# Mutating a nanobody against CheX

The target was the chemotaxis protein CheX from Breoghania, possibly a single domain of it.

Target sequence: MLIINLPEHLDIEAASDLKATLTAEDGGDRAVCVNAQQVSRVGTACIQVLLSAGRSLSTEGRTFTINAPSPAFLAACADLGLVEELQRWSTD

Starting nanobody: DVQLVESGGGLVQPGGSLRLSCAASESLSSIWLMAWYRQGPGEQRELVAVITLGGSTDYADSVKGRFTISRDNAKNMVYLLMSNLRPEDTAVYYCNRDRSSPWGQGTQVTVSS

Predicted complex (target, then binder):
């Protein structure tokens, strides 16, 4: 299992790092778990990277989950209209 | 989509309190986020408060310490307790899951001396 702990500030640099990490998992067989409890500021780029990864891993039949999303993370997703889509990868 | 009906608005003096209610047509027990938004005259709709399925909350800076969001999943209700109201809180208040979901009619809150 690959565990990704999102940093407090999800800016453009964090989005680039996240994309690189998730791209390295292409064609692999590990489940991916993203912990979002510490997020306090979110840029749209990171949310799009997570959407892309969730769709890609689901197509490969691999597990992708977003754990413990903070209220700030979900507020940003709500402003983009993406909470229901991202909720597909919730554990509960 | 879940149908959401807002109520509890009204005219109130500055410093007063109101509790807004949001009744959902479907169970809230699996809904990751519920939120209150507001839209003042000539303004864009802004996010005011959010509550996660686990009960964690976040607030806009303008209302922090004065407003409290809560949810009662057994009754399919979301609430916004507004205290120490100010004239700038005057708006139509809406509950929703996110911006892409259909909006209800909202409930008008007017804070006027």

All structures and shifts in binding were computed, and none was checked by experiment.

## 1. Ser100Arg

In the starting design, which served as the first template, Ser100 of CDR3 lay against target Gly81 and hydrogen-bonded to its backbone. With Ser100Arg, predicted binding was essentially unchanged. Arginine kept the packing without the hydrogen bond, suggesting that the bond mattered little. The template retained serine.

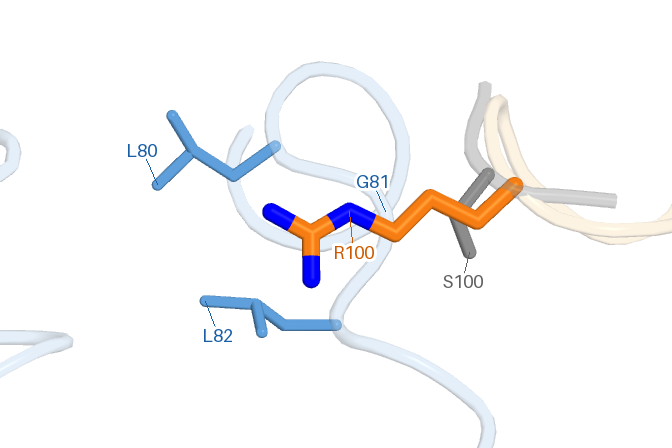
Ser100Arg near target Leu80, Gly81 and Leu82, with the old side chain gray, the new one orange and target residues blue. In every panel, a dashed line is a polar contact in that particular model; a bond that most other predictions lack is treated as absent in the text.

## 2. Ser56Thr and Asp98Gly

Ser56 in CDR2 touched target Pro71, while Asp98 in CDR3 sat against target Ala78, Gly81 and Val83 and hydrogen-bonded to the Val83 backbone. Mutating both reduced predicted binding, and the pair was dropped. No reliable pose emerged. Removing the aspartate seemed the likelier cause, although this step could not separate the two.

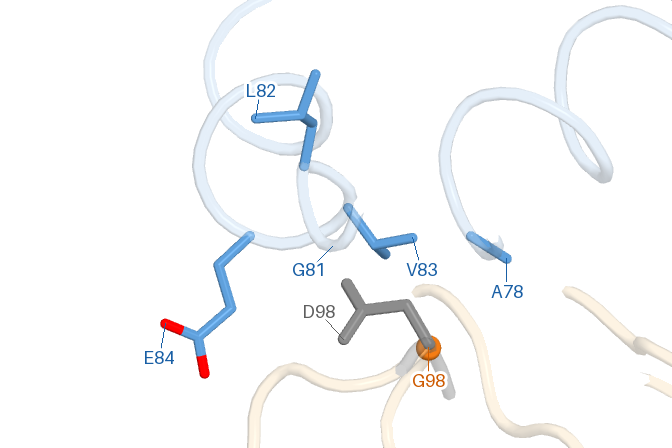
Asp98Gly with target Ala78 and Gly81 through Glu84.

## 3. Arg97Ser

Arg97 of CDR3 formed a salt bridge with target Glu84. Predicted affinity decreased with Arg97Ser, so arginine stayed. The variant could not be placed with confidence, but losing the charge pair was a plausible explanation.

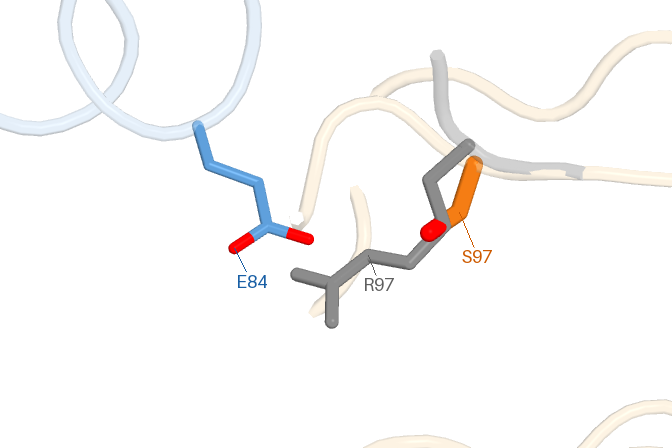
Arg97Ser overlaid on the earlier pose, beside target Glu84.

## 4. Asp58Arg and Arg97His

This step changed CDR2's Asp58, which rested on target Pro71, along with Arg97, the partner of target Glu84. Predicted binding was reduced, and neither mutation was kept. The pose was uncertain. Histidine, shorter and mostly neutral, would probably replace the salt bridge poorly, though arginine at 58 may have contributed.

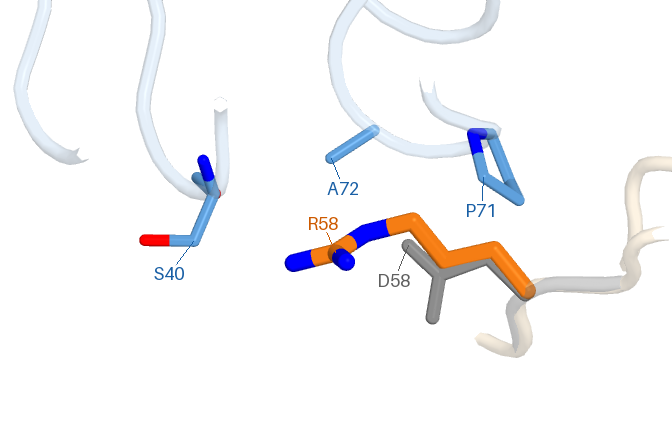
Asp58Arg overlaid on the earlier pose, with target Ser40, Pro71 and Ala72.

## 5. Asp58Trp

Asp58, whose contact was with target Pro71, was next replaced alone by tryptophan. Predicted affinity increased, and this variant became the template.

Trp58 spread across target Pro71, Ala72 and Ala75. These small, nonpolar helix residues probably suited a broad aromatic face better than a carboxylate. The gain came even though binder Ser30 and Trp32 lost their backbone hydrogen bonds to target Gln87, and binder Thr52 drew away from Pro71.

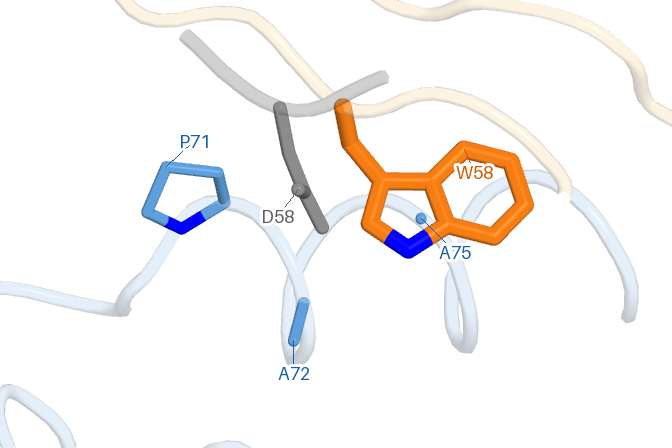
Asp58Trp with target Pro71, Ala72 and Ala75.

## 6. Trp58Met and Asp98Ile

Trp58 covered that helical patch, and Asp98 still bonded to the backbone of target Val83. When both were replaced, predicted binding was greatly reduced, and the template stood. There was no dependable pose to inspect. Methionine lacks the flat ring and isoleucine's side chain cannot hydrogen-bond, so either could have been responsible.

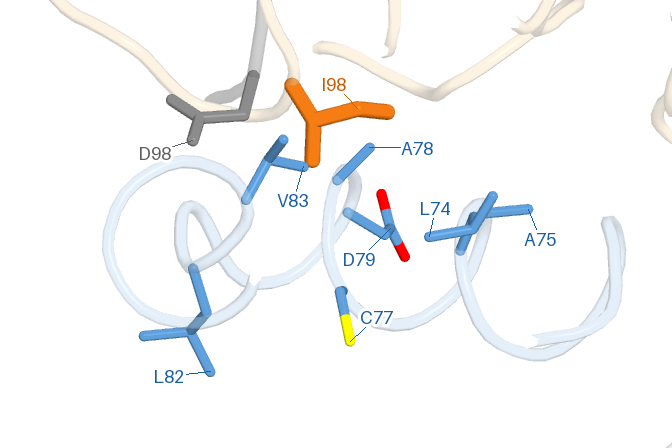
Asp98Ile overlaid on the earlier pose, among target residues including Ala78, Leu82 and Val83.

## 7. Asp98Asn

Asp98Asn exchanged a carboxylate for an amide of similar size where the binder met target Ala78, Gly81 and Val83. Predicted affinity decreased sharply, and aspartate was retained.

Although the variant had no convincing pose, this single mutation pointed to charge and hydrogen bonding more than shape. Target Val83 lay near the start of a helix, where exposed backbone NH groups tend to favor a negatively charged acceptor. Asparagine would serve poorly there, and glycine or isoleucine side chains not at all.

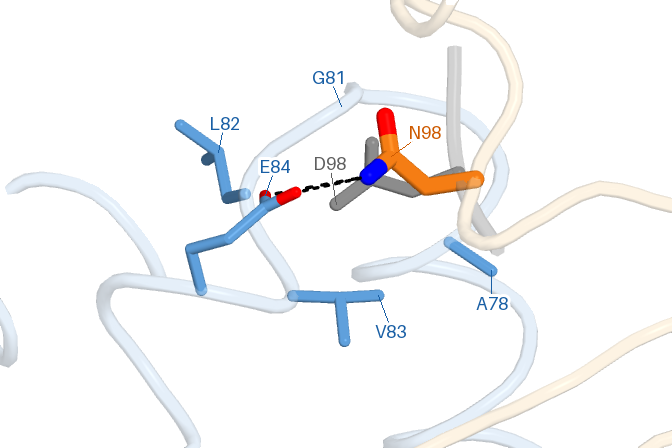
Asp98Asn beside target Ala78 and Gly81 through Glu84.

## 8. Trp32Lys and Thr57Ala

Trp32 in CDR1 nestled among target Pro69, Leu74, Val83, Gln87 and Ser90, whereas Thr57 in CDR2 only grazed target Pro71. The double mutation strongly reduced predicted binding and was discarded. Its pose was unresolved. Putting a charged lysine on a largely hydrophobic surface was the more probable cause, though it was not tested alone.

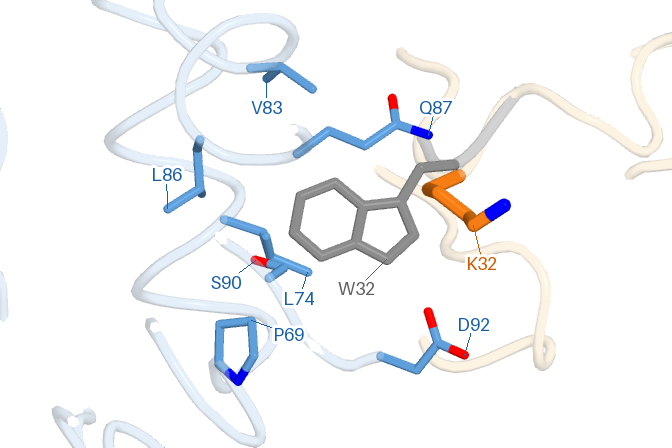
Trp32Lys overlaid on the earlier pose, with target residues including Pro69, Leu74, Val83 and Gln87.

## 9. Leu33Trp

The neighboring CDR1 residue, Leu33, contacted target Leu74 and Val83. A large decrease in predicted affinity followed Leu33Trp, so leucine remained. No trustworthy pose was found. Since both side chains are hydrophobic, the indole was probably too bulky for the space.

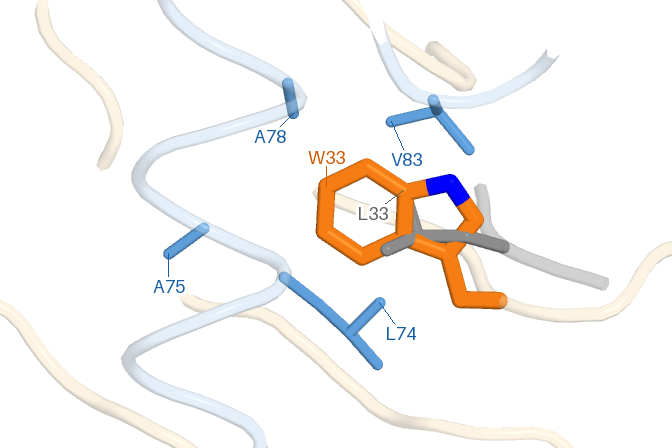
Leu33Trp with target Leu74, Ala75, Ala78 and Val83.

## 10. Trp32Phe and Ser101Gly

Trp32 had its broad footprint around target Leu74 and Val83, while Ser101 in CDR3 made no lasting contact. Predicted binding was about the same after both mutations, and the template was kept.

Phe32 touched only target Leu74 and Gln87, and binder Ser100 lost its hydrogen bond to target Gly81. A smaller aromatic ring apparently sufficed, at least alongside Gly101.

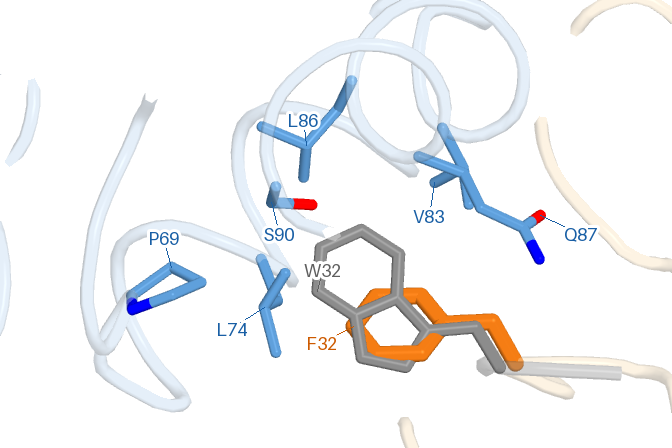
Trp32Phe with target Pro69, Leu74, Val83, Leu86, Gln87 and Ser90.

## 11. Trp32Pro and Leu33Ile

Binder Trp32 and Leu33 both leaned on target Leu74 and Val83. Changing them together left predicted binding much reduced, and the variant was set aside without a credible pose. Proline removes the aromatic ring and constrains the backbone, while isoleucine branches closer to the main chain. Either might have disturbed the fit of CDR1.

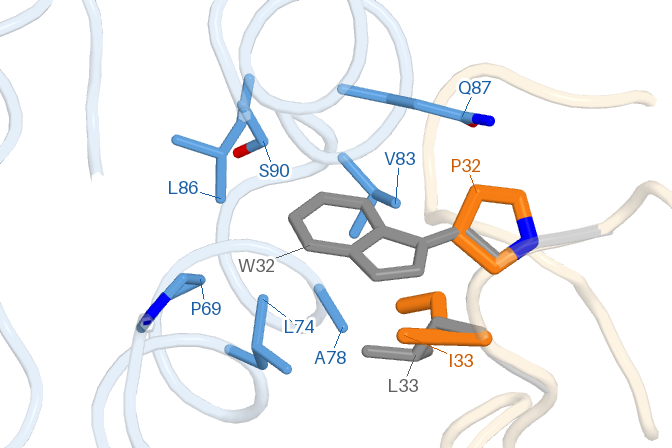
Trp32Pro and Leu33Ile overlaid on the earlier pose, with target residues including Leu74, Ala78, Val83 and Gln87.

## 12. Ser30Lys

In this template, Ser30 of CDR1 had no persistent contact with CheX. Ser30Lys left predicted affinity effectively unchanged and was not adopted. The lysine merely brushed target Gln87, as might be expected at the rim of the interface.

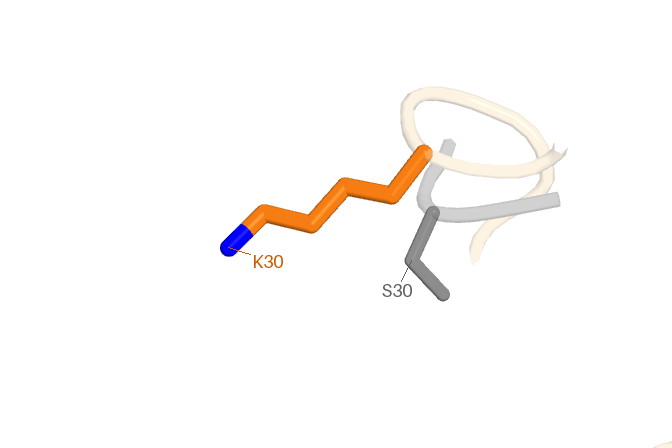
Ser30Lys, with no target residue near enough to be drawn.

## 13. Asp98Thr and Arg99Lys

Asp98 held the backbone of target Val83. Its CDR3 neighbor Arg99 made a main-chain hydrogen bond with target Ala78 and engaged target Asp79 through packing, a salt bridge and a hydrogen bond to its backbone. Predicted affinity decreased steeply with the two mutations, and both were rejected.

The binding geometry was uncertain. Losing Asp98 could have been enough, given step 7, so whether lysine could stand in for Arg99 remained open.

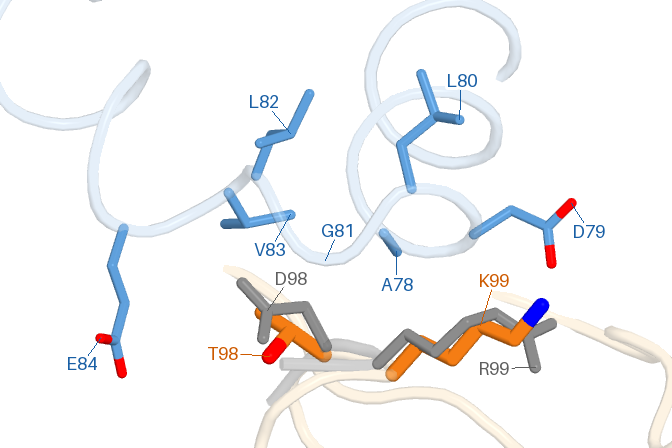
Asp98Thr and Arg99Lys with target Ala78 through Glu84.

## 14. Ile31Phe and Leu53Arg

Neither Ile31 in CDR1 nor Leu53 in CDR2 touched the target consistently. Mutating them improved predicted binding, and both changes entered the template.

Arg53 reached target Asp92, lying against it and hydrogen-bonding to its backbone, while Phe31 only skimmed target Gln87. Binder Trp32 gained hydrogen bonds to target Gln87 and Ser90, and target Ala78 now met binder Leu33 in place of Asp98. A positive side chain near the target's acidic end offered an appealing explanation, but neither mutation was tested alone.

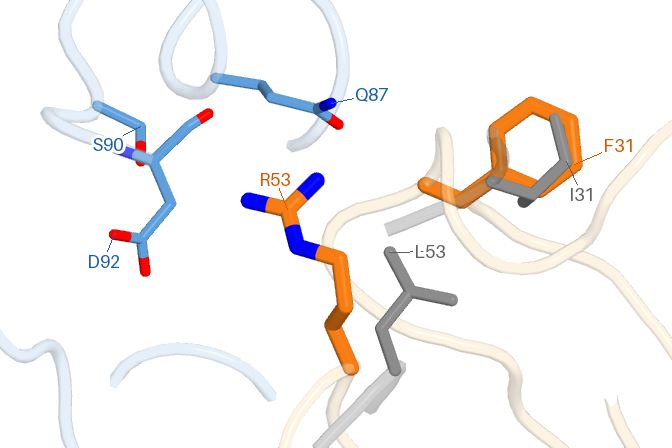
Leu53Arg and Ile31Phe with target Gln87, Ser90 and Asp92.

## 15. Asp98Tyr and Arg99Thr

Asp98 now hydrogen-bonded to the backbone of target Leu82, Val83 and Glu84, and Arg99 still paired with target Asp79. Predicted binding was severely reduced by their replacement, so the template did not change. No pose could be assigned reliably, but the pair presumably sacrificed both the helix-capping carboxylate and the salt bridge.

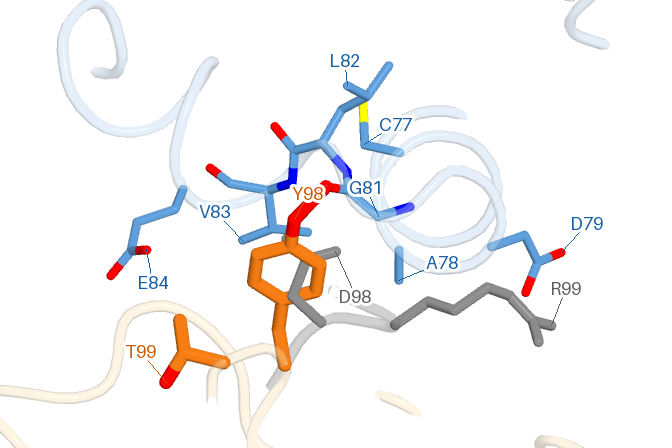
Asp98Tyr and Arg99Thr with target residues including Asp79, Leu82, Val83 and Glu84.

## 16. Arg53Leu and Trp58Asp

These mutations restored the starting residues where Arg53 met target Asp92 and Trp58 covered target Pro71, Ala72 and Ala75. Predicted affinity decreased markedly, and Arg53 and Trp58 stayed.

Leu53 made no stable contact, and Asp58 reached only Pro71. Among other shifts, binder Trp32 and Asp98 lost hydrogen bonds to target Ser90 and Leu82, respectively. The result agreed with step 5 and suggested that Phe31 could not sustain the gains alone.

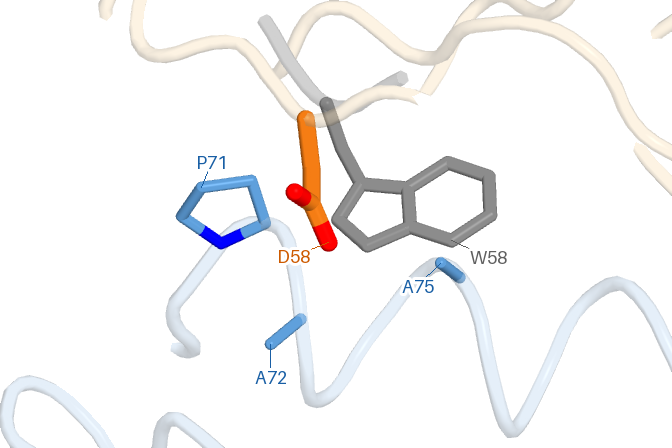
Trp58Asp with target Pro71, Ala72 and Ala75.

## 17. Thr52Gly and Gly54Arg

In the template's CDR2, Thr52 lay against target Pro71 and Leu74, and Gly54 had no regular partner. With this pair of mutations, predicted binding was improved, and both were carried forward.

Gly52 scarcely reached Leu74, and Arg54 found no steady contact. Elsewhere, binder Trp32 added target Phe73 and Cys77, while Trp58 lost target Ala72. The mutated residues' own contacts did not explain the gain, though the binder may have settled differently around Trp32.

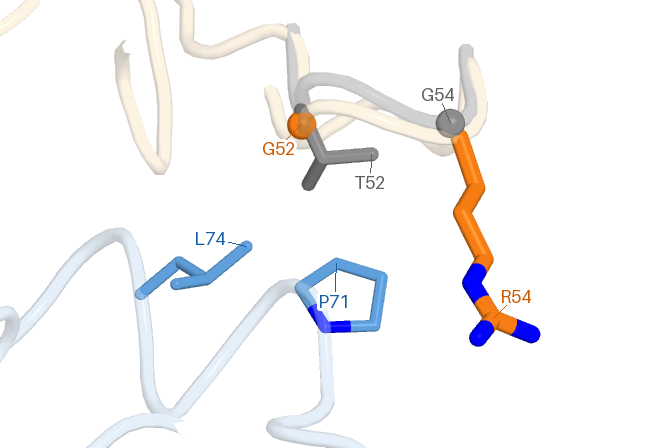
Thr52Gly and Gly54Arg with target Pro71 and Leu74.

## The final design and what CheX wants

The best design was the template left by step 17: DVQLVESGGGLVQPGGSLRLSCAASESLSSFWLMAWYRQGPGEQRELVAVIGRRGSTWYADSVKGRFTISRDNAKNMVYLLMSNLRPEDTAVYYCNRDRSSPWGQGTQVTVSS

It carried Ile31Phe, Thr52Gly, Leu53Arg, Gly54Arg and Asp58Trp. Predicted binding was greatly improved over the start, with moderate confidence in the modelled interface.

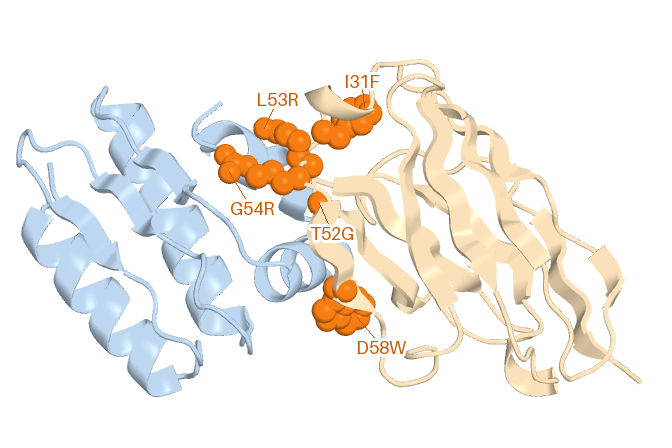
The final complex, with the target pale blue, the binder pale orange and side chains that differ from the start as orange spheres.

The predictions favored hydrophobic cover for the target's helices: an aromatic ring at binder position 32 and leucine at 33 over target Leu74 and Val83, and tryptophan at 58 over target Pro71 and Ala75. In CDR3, they favored Asp98 against the backbone of target Leu82 through Glu84. Binder Arg99 paired with target Asp79 but was never mutated alone, and arginine was preferred at 97 even though its salt bridge was absent from the final interface. Phe31 with Arg53, which reached target Asp92, and Gly52 with Arg54 were supported only as pairs.

Binder positions 30 and 100 tolerated the basic residues tried, without benefit. The predictions argued against replacing Asp98, even with asparagine, against tryptophan at 33 or serine at 97, and, less directly, against lysine or proline at 32.